Designing an antibody Fv against Comamonas thioredoxin

Target, thioredoxin from Comamonas: MNSDQAPVGVVCLCAAWCGVCRQYAPEFEALKARFPQVRFDWVDVEDEEEVVGDVDVETFPTLLIGQGSKALFLGPLLPQIKVLERLLTSLLAGESGGTAVSEEADALWQRVCKKWQ

Starting Fv: VH: DVQLQESGPSLVKPSQTLSLTCSVTGDLIIYYIWSWIRKFPGNRLEYMGYVDMLGDTSYNPSLKSRISITRDTSKNQYYLDLNSVTTEDTATYYCANIFRGYWGQGTLVTVSA VL: DIVLTQSPATLSVTPGNSVSLSCRASQSVKNYLHWYQQKSHESPRLLIKYASRRQSGIPSRFRGRGRGTRFRLSINSVETEDFGMYFCQQKHRGQFTFGGGTKLEIK

Structure prediction before any mutation:
Amino acid sequence: MNSDQAPVGVVCLCAAWCGVCRQYAPEFEALKARFPQVRFDWVDVEDEEEVVGDVDVETFPTLLIGQGSKALFLGPLLPQIKVLERLLTSLLAGESGGTAVSEEADALWQRVCKKWQ
Amino acid sequence: DVQLQESGPSLVKPSQTLSLTCSVTGDLIIYYIWSWIRKFPGNRLEYMGYVDMLGDTSYNPSLKSRISITRDTSKNQYYLDLNSVTTEDTATYYCANIFRGYWGQGTLVTVSA
Amino acid sequence: DIVLTQSPATLSVTPGNSVSLSCRASQSVKNYLHWYQQKSHESPRLLIKYASRRQSGIPSRFRGRGRGTRFRLSINSVETEDFGMYFCQQKHRGQFTFGGGTKLEIK
């Protein structure tokens, strides 16, 4: 990676009422320790609706990954943490998702970046 | 295209178990929350419960002692068992993904001696 | 327990007129309030998510508004195809409940 590039960020979109989310949260936190160059954030879609906006989160976990001003991934993942680990490792190695990420995903990523400032 | 279809008996005797199947095509059930809802003769809808992405369940407290929702990911199906039925369980039963707005056609189950 | 109370129970209207249907929650559901239409012998059809987000294929004459505990569904210039039952539904905090419904019928 170019050392001048913005760090990658990973956001888990989840809901506290959902048992899948409660089981996923500690694994997500543990993964954070293994990627110190990556920013991790947990967004409860019912508590942070201003960040989520009009994005329709239809299942959990839903992951958002971005860098700079661009989203790199927005979508559901299977709830095994190794699935996220493989995706994150692939994106950090410079492999793109190959396909365009929607304008909706970019807008969500920008709201997340604003939240972090 | 996502389609859901309920199947099972249309007549169940009191004290028996009502068992229904929801068959899902066009999507994999492992990715979503899947629900059972029923509509009583007076047009009242009641949310019964769901099964989630790990196969864990959440039930309406009023049904908790009698309800079981399960799934078979290899068949892409999920199921409703409602124990110890009475005539008050007569309703049209729907399977649904209420987050995405997909519903089955509904199946009328009559509980009668 | 979040109770959704819909009013009126029945609303008679002449086609071409506009109507507003009410749904009141016993406690705040923020914007996690959804509207369904159900015609005779059909499954429920999702009209509006998140109080105001009209779903694909739903005519613009349907408009939802509200937040917290008070919600309305408006139908501008009712058409004959609009008659049937309307339900509100909430998913806030995993407590999924339906309102009692409003029947929209021809006057």

All structures and binding outcomes here are computed predictions, with no affinity measurements behind them.

Mutant 1. According to the prediction, the L:R93V variant binds the target far worse than the parent sequence, meaning the best design so far. (H: and L: mark the antibody's heavy and light chains, each numbered sequentially; target residues have no prefix.) In CDR-L3, L:R93 forms a salt bridge with D47 and a backbone hydrogen bond to E46. Valine is short and uncharged, so the missing salt bridge is a plausible cause, but the mutant cannot be placed reliably on the target and its contacts are unknown. Arginine stays.

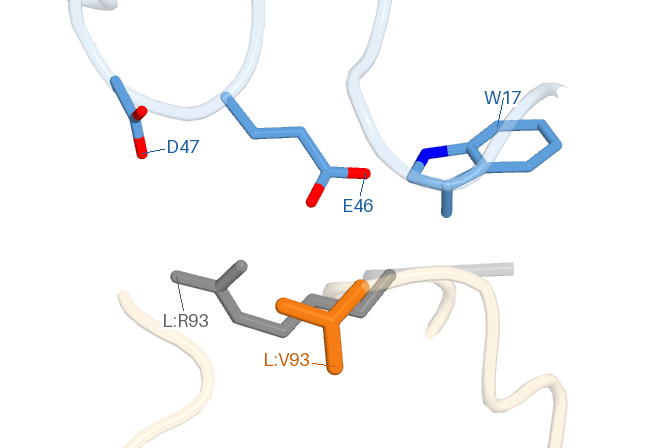
L:R93V beside W17, E46 and D47, with the old side chain gray, the new one orange and target residues blue. Each close-up shows one of several predicted models, with close polar atoms joined by dashes; only those that persist from model to model count as bonds in the text.

Mutant 2. Predicted binding after L:H92F is far better than that of the parent sequence. The CDR-L3 histidine both hydrogen-bonds to E46 and rests against it. Phenylalanine keeps only the packing, while L:K30 gains a salt bridge with E49. A charged residue like glutamate still has nonpolar carbons, and the larger ring may cover these better, though the new salt bridge could also contribute. The mutation is carried forward.

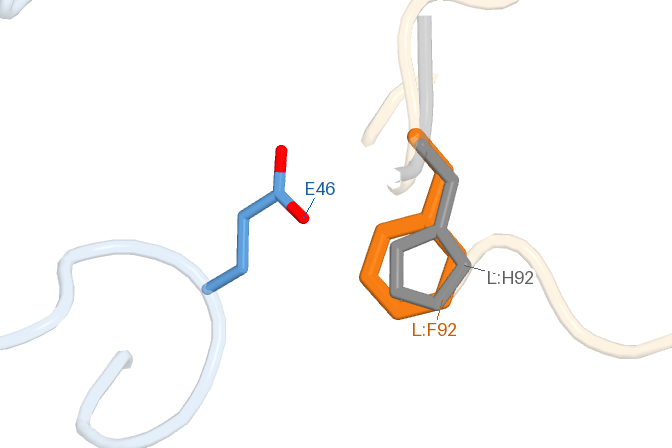
L:H92F beside target residue E46.

Mutant 3. H:I30A is predicted to make the Fv a better binder than the parent sequence. This CDR-H1 isoleucine lies against L78, which alanine only grazes. Its neighbor H:Y31, however, gains contact with P76 and L77. Removing a branched side chain may let the loop settle so that the tyrosine fits more closely. Alanine joins the parent sequence.

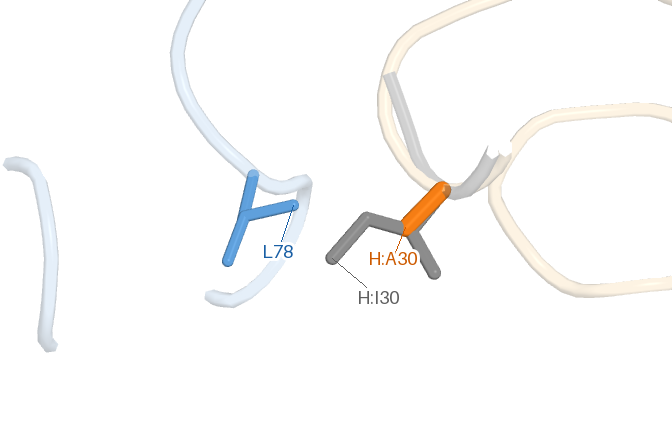
H:I30A beside target residue L78.

Mutant 4. For the L:R53D variant, computed binding is far weaker than that of the parent sequence. From CDR-L2, L:R53 hydrogen-bonds to the backbone of G53 and D54, and also packs and forms a salt bridge with D54. Aspartate holds no lasting contact, and new packing of L:K49 on D56 does not make up for it. The likely problem is a short, negative side chain that cannot donate hydrogen bonds, facing an already acidic loop. The mutation is dropped.

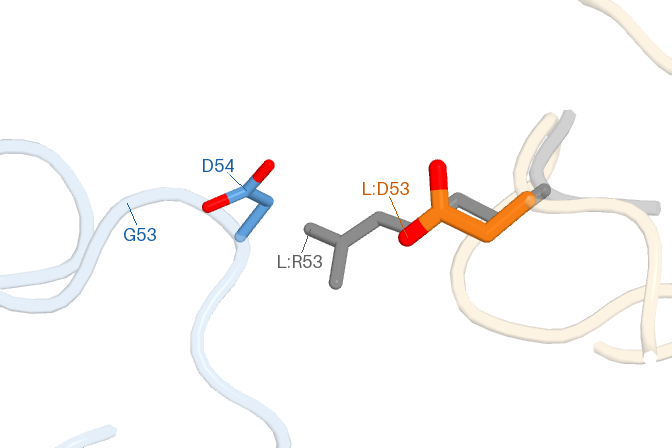
L:R53D beside target residues G53 and D54.

Mutant 5. According to the prediction, the variant combining H:I33F and H:M53P binds better than the parent sequence. In CDR-H1, isoleucine touches only W17, whereas phenylalanine also reaches C18, T59 and F60. In CDR-H2, proline keeps methionine's contacts with V20 and P79 but gives up F60. Nearby, H:Y50 picks up packing on W17, and H:D52 a hydrogen bond to the V20 backbone. The ring plausibly fills this largely nonpolar patch while proline makes room, but neither mutation can be credited alone. Both are kept.

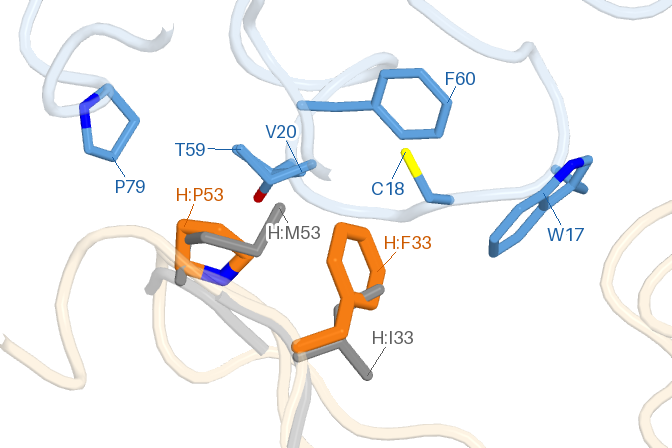
H:I33F and H:M53P among target residues W17, C18, V20, T59, F60 and P79.

Mutant 6. Modelled binding after H:Y31H and L:R53G is worse than that of the parent sequence. Histidine preserves the tyrosine's backbone hydrogen bond to T59 and its packing on P76, L77 and L78. Glycine, with no side chain, loses the hydrogen bond, salt bridge and packing that arginine makes with D54. Together with mutant 4, this points toward L:R53G as the cause, although a cost from the more polar histidine cannot be excluded. Neither is kept.

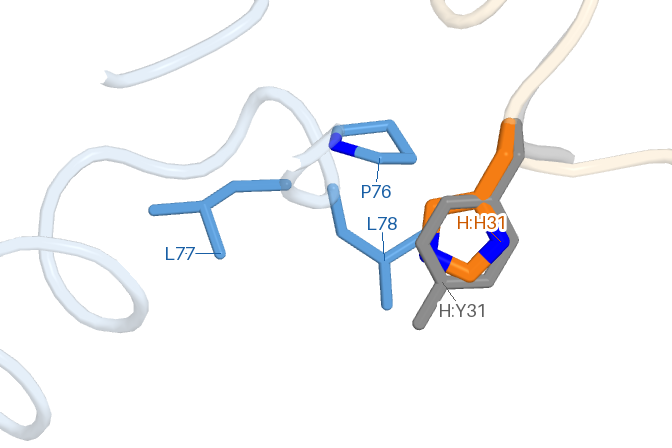
H:Y31H beside target residues P76, L77 and L78.

Mutant 7. H:D56L with L:K30N is expected to leave the Fv about as good a binder as the parent sequence. In CDR-H2, leucine replaces a hydrogen bond to Q23 with packing on G19 and Q23. In CDR-L1, asparagine loses lysine's salt bridge with E49 and hydrogen bond to the E46 backbone, but still packs on E49 and now hydrogen-bonds to it. Each swap may be an even trade, or their effects may cancel. The parent sequence is unchanged.

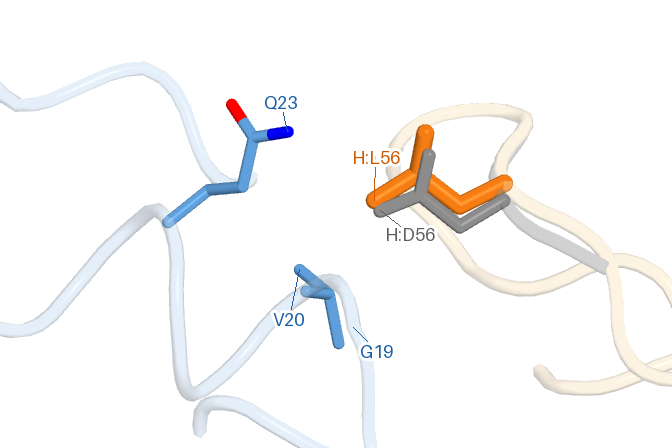
H:D56L beside target residues G19, V20 and Q23.

Mutant 8. For the variant carrying H:Y50K and L:Y32D, predicted binding is weaker than that of the parent sequence. Lysine in CDR-H2 still touches W17, though without an aromatic ring. In CDR-L1, tyrosine's packing on E46 and hydrogen bond to the V45 backbone give way to a negative charge close to E46. Elsewhere, H:F99 gains contact with F60, but L:Y50 loses its hydrogen bond to D56 and L:F96 leaves W17. Charge repulsion and poorer packing around W17 could both contribute. Both tyrosines stay.

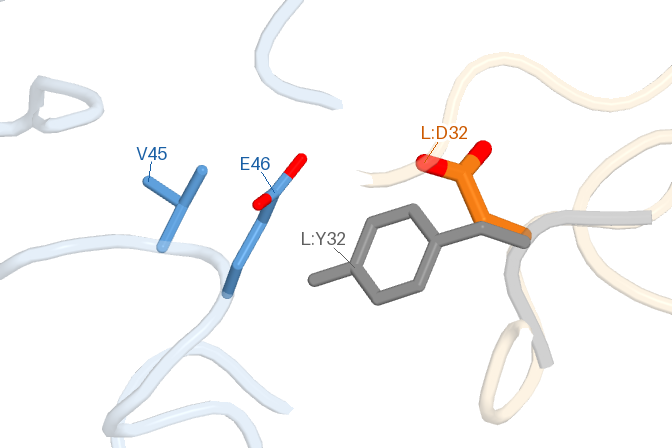
L:Y32D beside target residues V45 and E46.

Mutant 9. According to the prediction, the L:R53K variant binds about as well as the parent sequence. Lysine keeps the hydrogen bond to the D54 backbone but loses the salt bridge and packing. Set beside aspartate and glycine, this suggests that a long, positive hydrogen-bond donor matters more here than the salt bridge itself. With no gain, arginine remains.

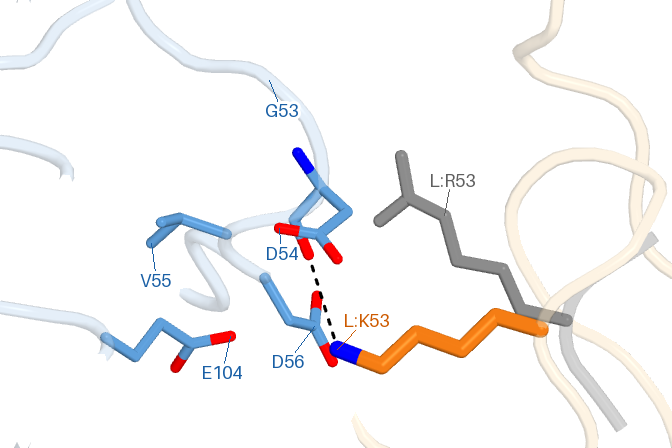
L:R53K beside target residues G53, D54, V55, D56 and E104.

Mutant 10. Computed binding after H:Y50S and H:D56T is worse than that of the parent sequence. Serine loses the tyrosine's contact with W17, while threonine retains the hydrogen bond to Q23 and adds packing on G19. The missing ring is the likelier cause, consistent with mutant 8, but neither mutant changes H:Y50 alone. Both mutations are discarded.

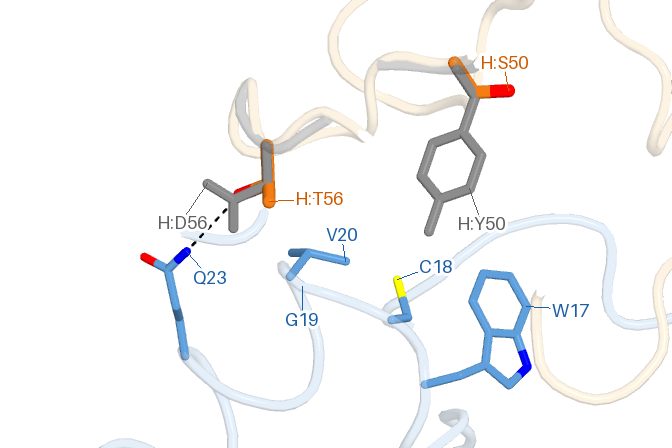
H:Y50S and H:D56T near target residues W17, C18, G19, V20 and Q23.

Mutant 11. H:D52E is predicted to leave binding much as it is in the parent sequence. The CDR-H2 aspartate packs on V20 and hydrogen-bonds to its backbone. Glutamate, one carbon longer, keeps that bond, adds one to the G19 backbone and packs on C18 instead. Either acid seems able to accept a bond from this stretch of backbone, and the extra bond brings no clear benefit. Aspartate stays.

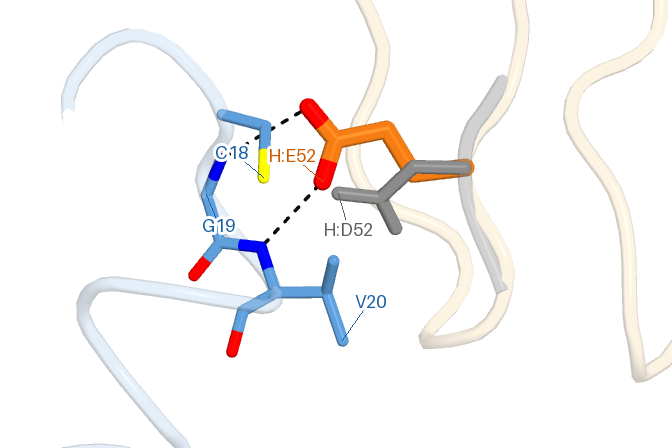
H:D52E beside target residues C18, G19 and V20.

Mutant 12. For the L:Y32F variant, modelled binding is on par with that of the parent sequence. Removing the hydroxyl costs the hydrogen bond to the V45 backbone, but the ring still lies against E46. That bond therefore appears dispensable, so any harm from aspartate in mutant 8 more likely came from its charge or the missing ring. Tyrosine is retained.

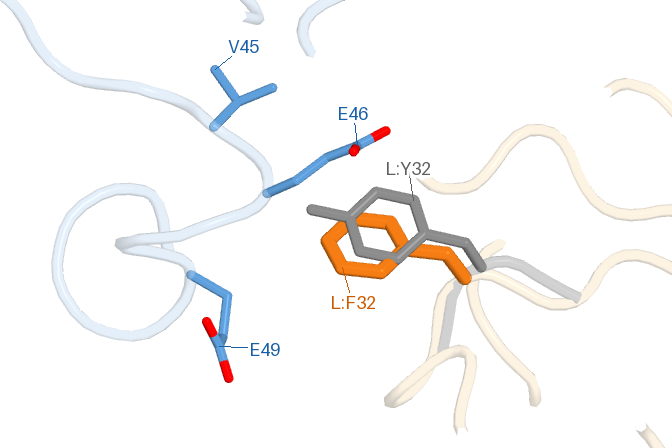
L:Y32F beside target residues V45, E46 and E49.

Mutant 13. According to the prediction, the L:Y50I variant binds no differently from the parent sequence. The CDR-L2 tyrosine packs on D56 and hydrogen-bonds to it, whereas isoleucine rests on D54. L:R53 moves its packing the opposite way, from D54 to D56, and gains a salt bridge with E104. The neighbors seem to compensate by trading partners. The mutation is not adopted.

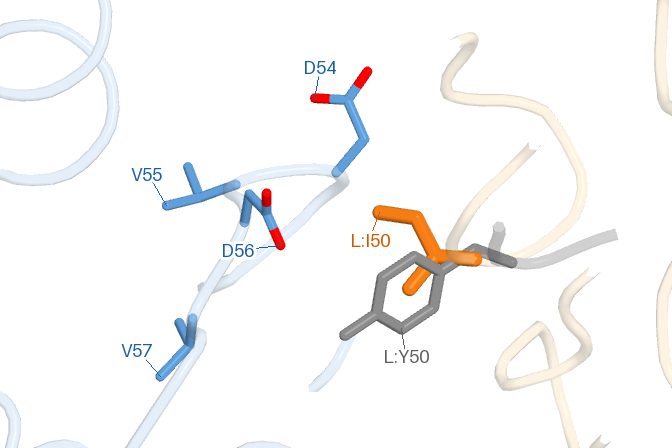
L:Y50I beside target residues D54, V55, D56 and V57.

Mutant 14. Expected binding after H:P53S and H:D56E is level with that of the parent sequence. Serine exchanges proline's packing on V20 and P79 for a hydrogen bond to the F60 backbone. Glutamate loses the hydrogen bond to Q23 and touches G19, while H:F33 gains contact with V20 and loses T59. Losses and gains may balance, which suggests that proline is not uniquely suited here. Neither mutation is carried forward.

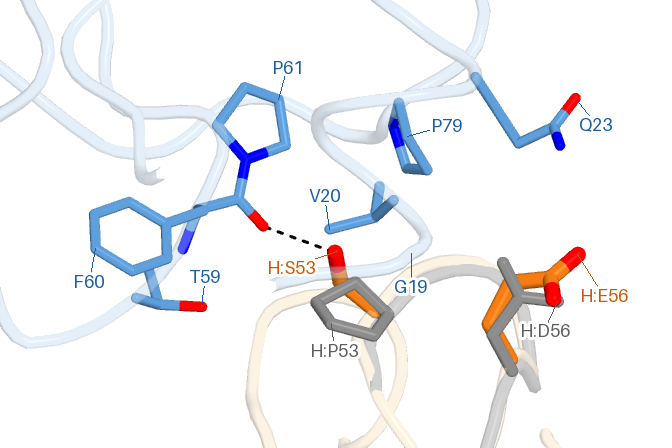
H:P53S and H:D56E among target residues G19, V20, Q23, T59, F60, P61 and P79.

Mutant 15. H:Y31F is predicted to make the Fv neither a stronger nor a weaker binder than the parent sequence. Phenylalanine packs on P76, L77 and L78 as tyrosine does, and the hydrogen bond to T59 survives because it comes from the antibody's backbone. The ring appears to suffice without the hydroxyl. Tyrosine stays.

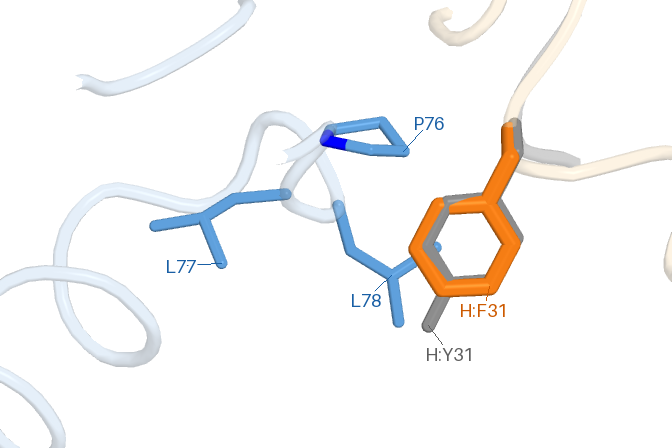
H:Y31F beside target residues P76, L77 and L78.

The best design overall carries H:I30A, H:I33F, H:M53P and L:H92F. It has a confidently modelled interface and is predicted to bind far better than the starting Fv.

Final Fv: VH: DVQLQESGPSLVKPSQTLSLTCSVTGDLIAYYFWSWIRKFPGNRLEYMGYVDPLGDTSYNPSLKSRISITRDTSKNQYYLDLNSVTTEDTATYYCANIFRGYWGQGTLVTVSA VL: DIVLTQSPATLSVTPGNSVSLSCRASQSVKNYLHWYQQKSHESPRLLIKYASRRQSGIPSRFRGRGRGTRFRLSINSVETEDFGMYFCQQKFRGQFTFGGGTKLEIK

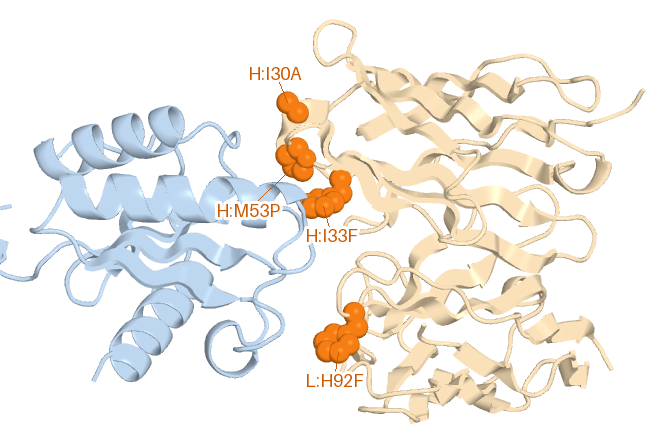
The final complex, with the target pale blue, the Fv pale orange and side chains that differ from the start as orange spheres.

On the target's largely nonpolar surface, the predictions favor well-fitted rings: H:F33 against W17, C18, T59 and F60, probably H:Y50 against W17, and tyrosine or phenylalanine at H:31 against P76 to L78. They prefer alanine to isoleucine at H:30. Proline at H:53 is favored together with H:F33, either acid serves at H:52, and H:56 looks tolerant, though it was only changed in pairs.

On the acidic loops, the predictions favor arginine at L:93 by D47 and arginine or lysine at L:53 by D54, with L:F92 and a ring at L:32 packed against E46. They disfavor shortening those basic side chains to valine or glycine, placing aspartate near D54 and probably near E46, and, less certainly, removing the H:Y50 ring. Several hydrogen bonds prove expendable in these models, so shape and compatible charge appear to be better guides than the number of polar contacts.